Mutating a minibinder against Roseimicrobium BamE

The target is outer membrane protein assembly factor BamE from Roseimicrobium, possibly a single domain of it: MNTRSLSSAAAMLLFAVSVGTTPLPLHAQAQEASEEQSERGFKLMNAESLGGLKLEMSAKDIIALLGKPEKMGKDTEWEALGEYVQQWSWPKSGLVAEMVSEKKGGSKRVLMFTAKTPWDPAKKTSKDIGLGSTEAEVRKAYGSYEDKESSKAGSVFIAGTVYGGLQFEFTKGKVTSIFFGASAE

The starting design is a 66-residue minibinder: DDDDDDDDDDMTFKELMEELREEYGEELMEAFLNGNFEDLEPEEKDKYRKLYRKFLRYFAKLEKKQ

Co-folded model of the target and the binder:
């Protein structure tokens, strides 16, 4: 009776003492980590460019960069926002952009975009990533931003979050698509 | 002398998140941060688009402050 009573409980208490930090509750830790990752993703996404193309570019500036769009979709209201979104496409350059304005038919800015073949492989991000870059090169450049839950080795690397960041898709170990934005369909 | 610029210069992302939680509620913001769109009603999907646009503008404005 006496030999069994206290030794195991004392060992468990010693493990519980983590000196030097005040741990958040588990739920609050998950929320803080998600906020931090979201902030990192949006900071990265807004600071980055792809061959001079950036989010929030005016219609005038993207036209100066790529020429007039070859196709323009319907100008459709995003209801809760009260803004209008229209797809602009440059199939010959391999670019599709969602363009946003405050009024129907109004002055557009780049909301998000995707570059795929035949996008010029020399038109790269500030970290020297473009079409044809390897997955190892992407991970060296953006590894500290990885969304580990949503990234899949050999398939897609997400820097930031799926709802605010850069997404690189791979085919046979090479980048075949670069996306800036939110991929909620 | 633009008050909007001064306010934007002083607002942190944490302060923005606090305002958005008050406006949209904890449940919607948690779902947004975790990327859970699959069960959303159409009006909730529009709120996510609005949140994306707000964050985009916020960080674009911070970049110009450089």
């Amino acid at each position: 009776m006496n030999t069994r009573s206290l030794s195991s409980a004392a060992a468990m208490l010693l493990f519980a003492v983590s000196v030097g930090t005040t741990p958040l509750p588990l739920h609050a830790q998950a929320q803080e980590a998600s906020e931090e990752q979201s902030e990192r993703g949006f900071k990265l996404m807004n600071a980055e460019s792809l061959g001079g193309l950036k989010l929030e570019m005016s219609a005038k500036d993207i036209i100066a960069l790529l020429g007039k769009p070859e196709k323009m979709g319907k100008d459709t209201e995003w209801e809760a926002l009260g803004e209008y979104v229209q797809q602009w496409s440059w199939p010959k350059s391999g670019l599709v952009a969602e363009m946003v304005s405050e009024k129907k038919g109004g002055s557009k800015r780049v909301l998000m975009f995707t570059a795929k073949t035949p996008w010029d492989p020399a038109k790269k991000t500030s970290k020297d990533i473009g079409l044809g870059s390897t997955e190892a090169e992407v991970r060296k450049a953006y590894g500290s931003y990885e969304d580990k839950e949503s990234s899949k080795a050999g398939s897609v690397f997400i820097a930031g979050t799926v709802y605010g960041g850069l997404q690189f898709e791979f085919t046979k170990g090479k980048v075949t698509s670069i996306f800036f934005g939110a991929s909620a369909e | 002398d633009d008050d909007d610029d001064d306010d934007d210069d002083d607002m942190t992302f944490k302060e923005l998140m606090e305002e958005l939680r008050e406006e949209y509620g904890e449940e919607l913001m948690e779902a947004f941060l975790n990327g859970n769109f699959e069960d959303l009603e159409p009006e909730e999907k529009d709120k996510y688009r609005k949140l994306y646009r707000k964050f985009l503008r916020y960080f674009a404005k911070l970049e110009k402050k450089q």

The site combines a helical stretch of the target, including E35, F42 and M45, with strand residues such as W78, L111 and M112 and nearby loops. The binder's first two helices meet the target around E35, while its third runs across the strands and F42. Nothing here has been assayed: all structures and effects on binding are a model's predictions. Each step is made on the running best and compared with it.

1. Basically, F37P/F55M pushes predicted binding upward. In the binder's loop, F37 lies against target Y163 and A184; proline keeps Y163 and trades A184 for V162 and S183. On helix 3, methionine takes over phenylalanine's contact with target F42, and binder E26 gains a hydrogen bond to target Q31. Proline may stiffen the loop and flexible methionine may fit F42 better, but their contributions cannot be separated. Both are carried forward.

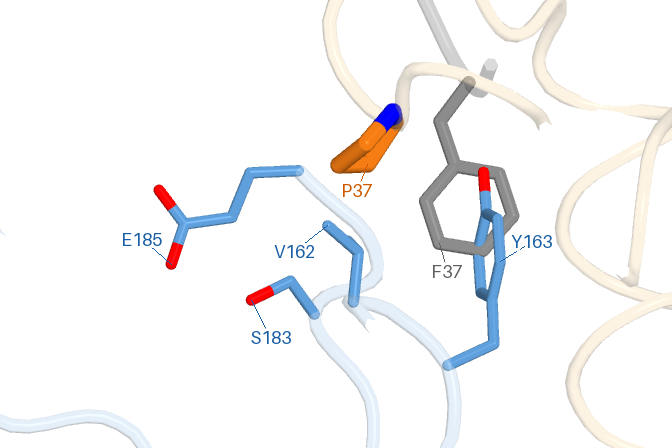
F37P beside target V162, Y163, S183 and E185, with the old side chain overlaid in gray, the new one in orange and target residues in blue. Throughout, dashed lines are the polar contacts of just the one model drawn; some don't hold up in repeat predictions, and the text doesn't count them.

2. As far as modelled binding goes, E19H/R49M is neutral. Position 19, on helix 1, has no lasting target contact as either residue. On helix 3, methionine preserves arginine's contact with target W78 and also reaches M112, without evident benefit. Neither mutation is kept.

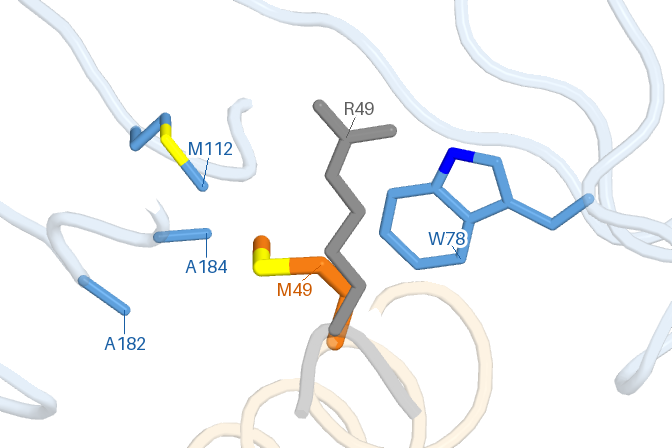
R49M with target W78, M112, A182 and A184.

3. The R49F change is predicted to be neutral for binding. The ring touches target W78 and adds M112 and A184, while the bond from binder E26 to target Q31 and a salt bridge from binder R57 to target E83 disappear. Gains and losses may cancel, and R49 stays.

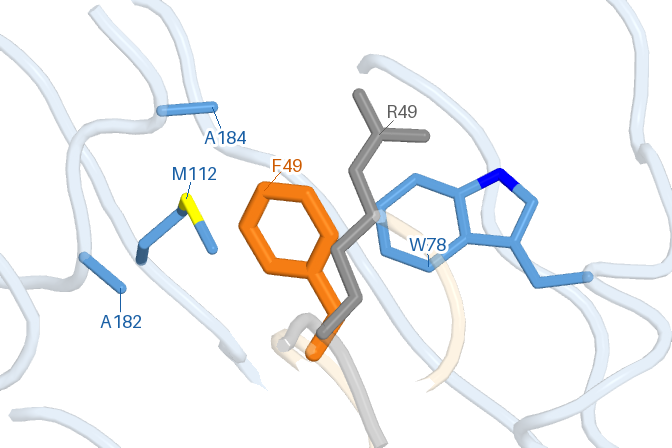
R49F with target W78, M112, A182 and A184.

4. Once K50E/F59L is introduced, the design becomes a weaker binder in the model. On helix 3, glutamate still touches target L81 but loses lysine's hydrogen bond to the A80 backbone. Leucine retains target F42, K43 and N46 but falls short of E39. Salt bridges from binder R57 and E63 also go. Added negative charge near an acidic target loop, the smaller side chain at 59, or both could be responsible. The pair is discarded.

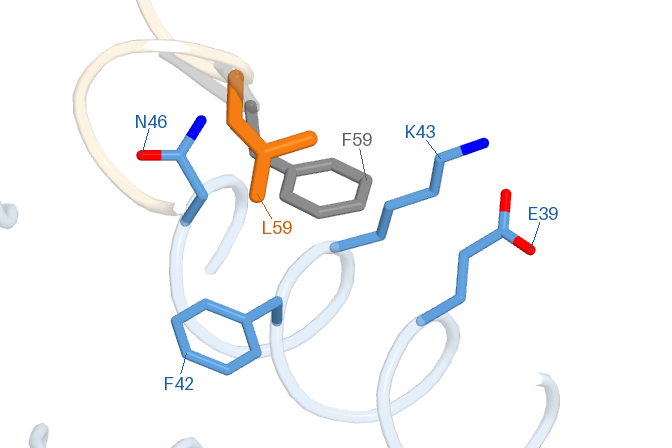
F59L with target E39, F42, K43 and N46.

5. Basically, L33S pushes computed binding downward. Leucine on helix 2 rests against target E35, whereas serine touches S34 instead, and binder R57 loses its salt bridge to target E102. A small polar residue probably covers this face of the target helix less well. L33 is retained.

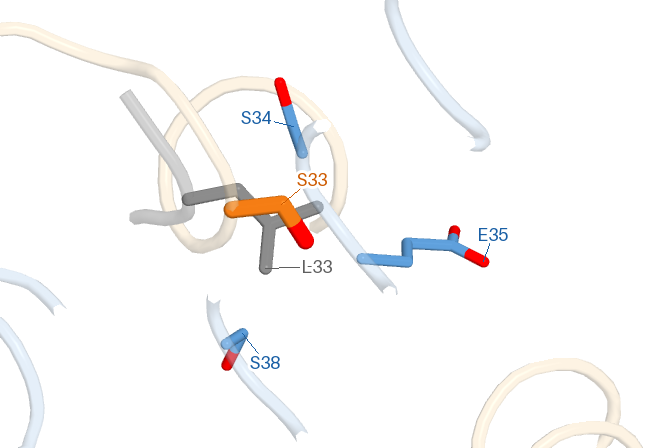
L33S with target S34, E35 and S38.

6. For predicted binding to the target, Y48A/Y52Q is detrimental. Both positions lie on helix 3. Alanine gives up the contact of Y48 with target Y163. Y52 fills a largely nonpolar pocket of target F42, M45, L111, M112, G181 and A182, and hydrogen-bonds to the L111 backbone. Glutamine keeps only A182 and bonds to the Y163 backbone instead, while binder L56 shifts toward target F42 and M45. Lost aromatic packing is a likely cause, though this step cannot apportion it. Both tyrosines stay.

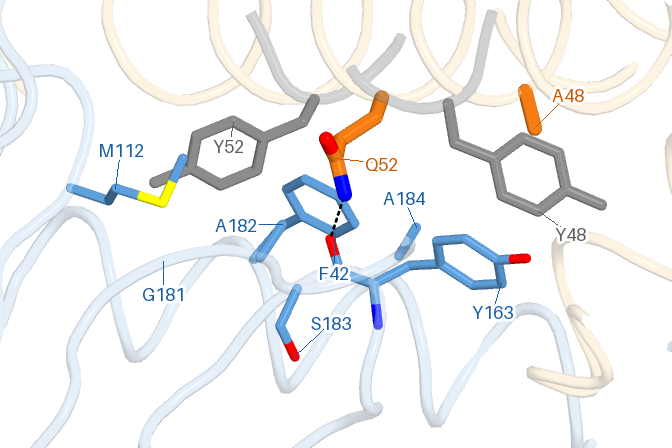
Y48A/Y52Q with target F42, M112, Y163, G181, A182, S183 and A184.

7. The E26V change is neutral for modelled binding. Valine on helix 2 cannot make glutamate's hydrogen bond to target Q31 and finds no stable replacement contact. That bond therefore seems to contribute little. The running best is unchanged.

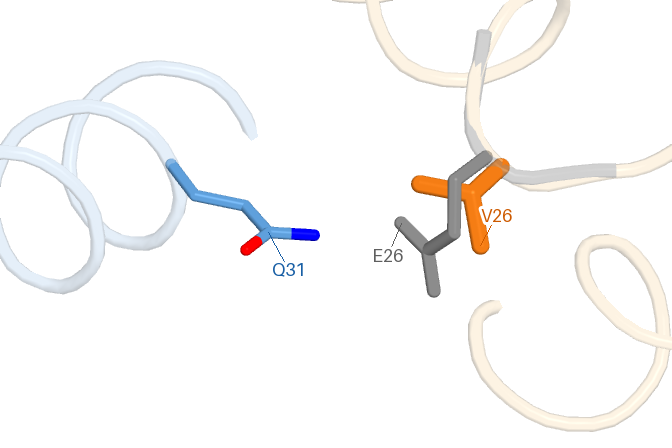
E26V near target Q31.

8. With E63L introduced, the binder is predicted to be neither tighter nor weaker. Near the end of helix 3, a salt bridge to target K54 gives way to leucine resting against N46 and A47. Charge pairing and nonpolar contact appear to serve about equally here, and E63 remains.

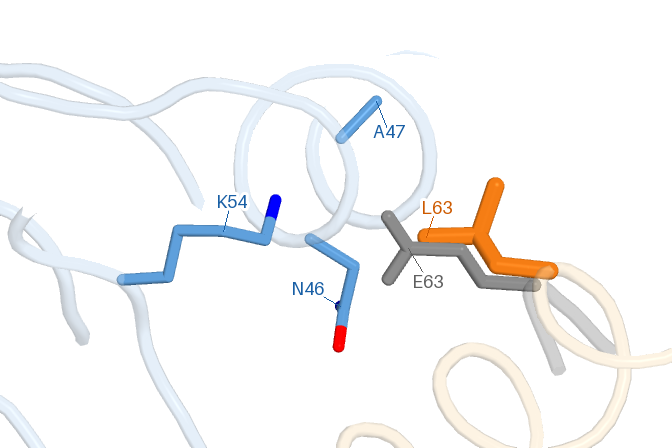
E63L with target N46, A47 and K54.

9. Basically, M17A leaves predicted binding where it was. Alanine on helix 1 still touches target E35, and binder R21 now lies against that residue too. Methionine's length seems unnecessary, but shortening it brings no advantage, so M17 stays.

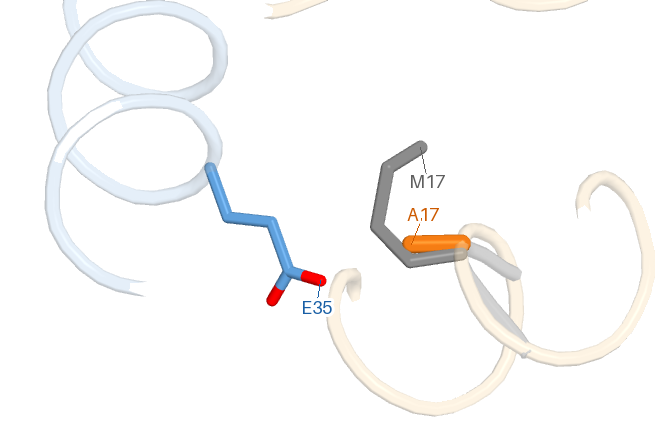
M17A beside target E35.

10. As far as computed binding goes, N36K is beneficial. Asparagine in the binder's loop only grazes target Y163. Lysine forms a salt bridge with target E149, and its backbone hydrogen-bonds to Y163. A long, positive side chain suits the acidic partner, and these links plausibly outweigh the lost hydrogen bond from binder N34 to target S34. K36 joins the running best.

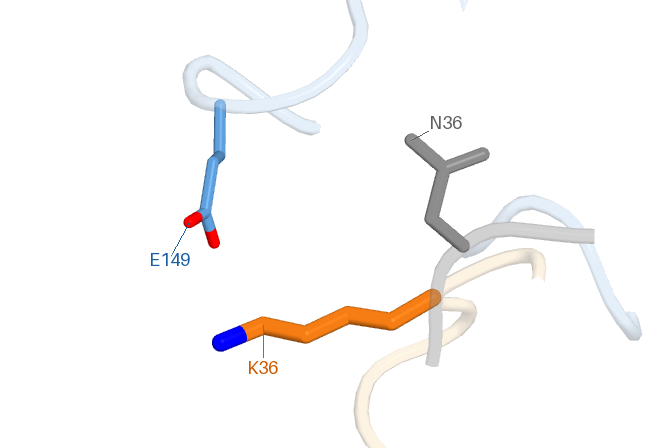
N36K with target E149.

11. The L51I change is expected to be neutral for binding. Although position 51 lies on helix 3, neither isomer makes sustained contact with the target. Small shifts elsewhere, including a new contact between binder K45 and target E185, have no apparent net effect. L51 is retained.

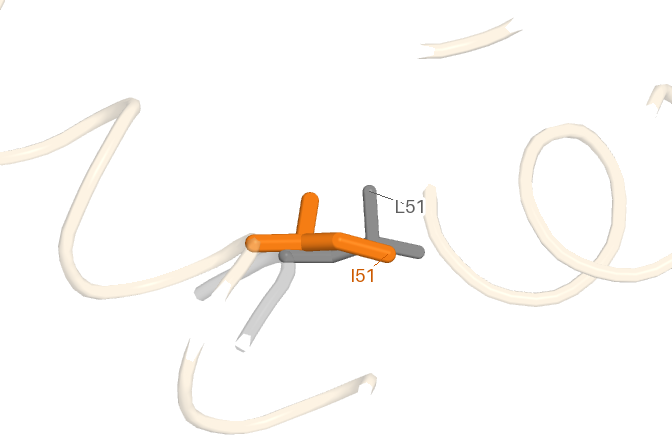
L51I, with no target residue close enough to be drawn.

12. Once D2E/Y52A is introduced, the design becomes a far weaker binder in the model. Position 2, in the acidic tail, stays clear of the target as either residue. Alanine at 52 merely brushes target F42, Y163 and A182, giving up tyrosine's packing and its bond to the L111 backbone. Binder L56 also loses hold of target N46 and L111. The contacts point to position 52, although two residues change together. Neither mutation is kept.

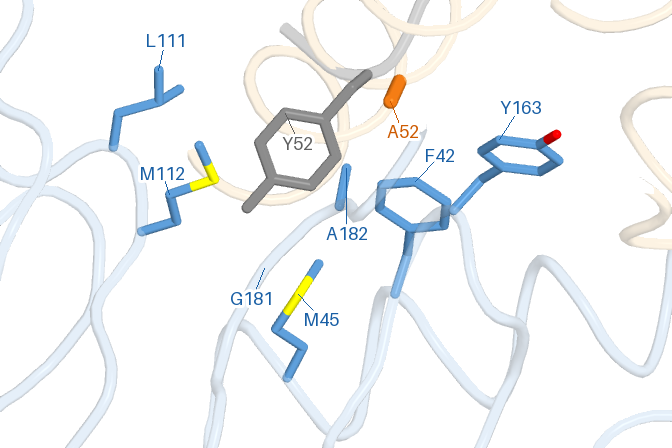
Y52A with target F42, M45, L111, M112, Y163, G181 and A182.

13. Basically, M17V/R49F moves predicted binding neither up nor down. Valine maintains the contact with target E35, and phenylalanine extends from target W78 to M112 and A182. Binder L33 loses target E35, and binder E63 loses target K54. As in steps 2 and 3, more nonpolar contact at 49 brings no net gain, and the running best stands.

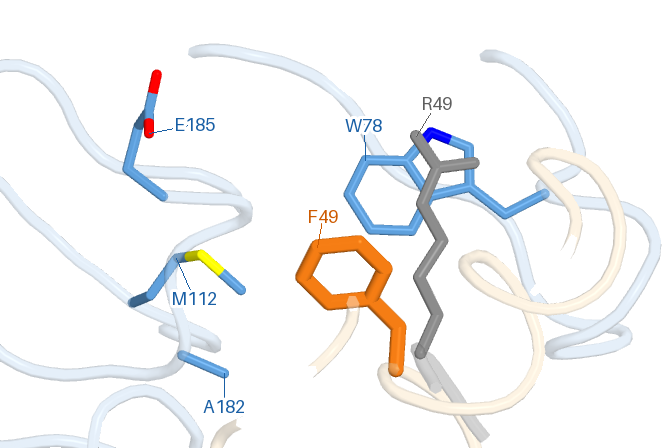
R49F with target W78, M112, A182 and E185.

14. For modelled binding to the target, Y52A alone is severely detrimental. The pocket is again vacated, the hydrogen bond to target L111 is lost, and binder L56 lets go of target N46 and L111. Y52A is thus sufficient to explain step 12. The tyrosine probably both anchors helix 3 and helps seat L56, and it stays.

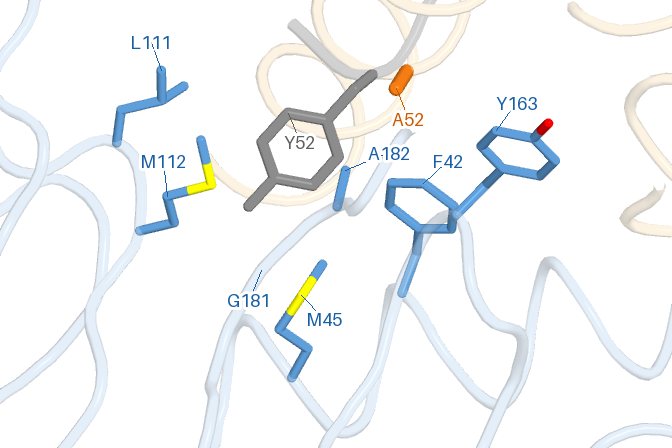
Y52A with target F42, M45, L111, M112, Y163, G181 and A182.

15. The R49Q change is neutral for computed binding. Glutamine lies against target W78 just as arginine does. Charged, polar, aliphatic and aromatic residues all keep this contact and fare similarly, suggesting that it needs no particular chemistry. R49 remains.

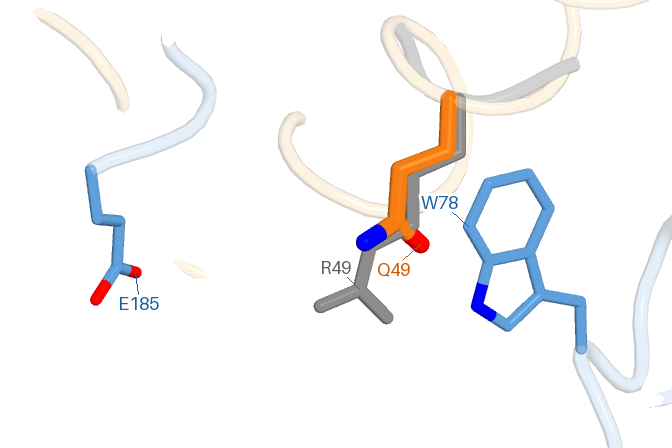
R49Q with target W78 and E185.

16. With M17V/L56F introduced, the binder is predicted to be neither tighter nor weaker. Valine again touches target E35. On helix 3, phenylalanine meets the same target L55, E56 and L111 as leucine, but the backbone hydrogen bond to target N46 goes, as do salt bridges from binder R53 to target E56 and binder E63 to target K54. The ring appears to fit without adding anything, and neither mutation is adopted.

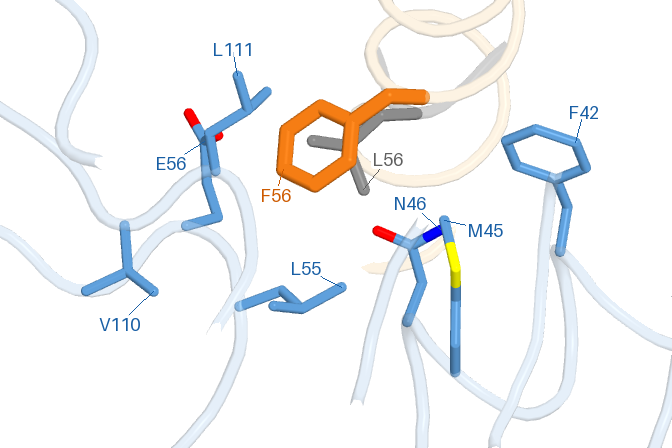
L56F with target F42, M45, N46, L55, E56, V110 and L111.

The best design overall comes from step 10 and carries N36K/F37P/F55M. Its interface is modelled with confidence, and it is predicted to bind far better than the start: DDDDDDDDDDMTFKELMEELREEYGEELMEAFLNGKPEDLEPEEKDKYRKLYRKMLRYFAKLEKKQ

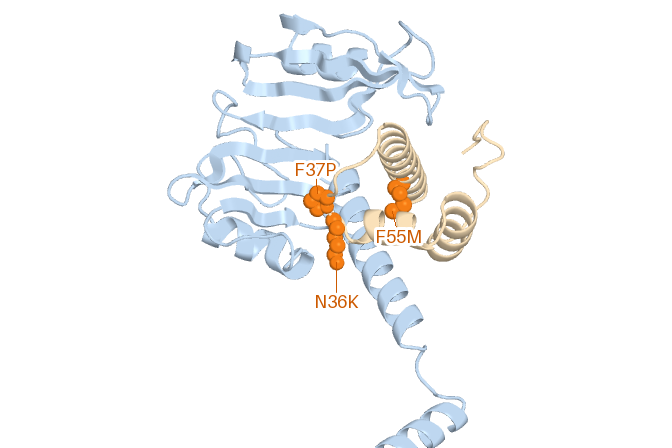
The whole final complex, with the target in pale blue, the binder in pale orange and side chains that differ from the start as orange spheres.

Against this target, the predictions favor above all a tyrosine at binder position 52, filling the pocket around target F42, M45, L111 and M112 and bonding to the L111 backbone. They also favor lysine at 36 to pair with target E149, leucine over serine at 33 against the target helix, and P37 with M55, supported only as a pair. Position 56 appears to accept either leucine or phenylalanine beside target L111. Binder R53 pairs with target E56 and E83, though it is never varied.

Binder positions 17, 26, 49 and 63 tolerate the replacements tried, so an extra contact there need not improve a design. The changes to avoid are shrinking Y52, placing serine at 33, and the combinations Y48A/Y52Q and K50E/F59L, whose individual contributions remain unresolved.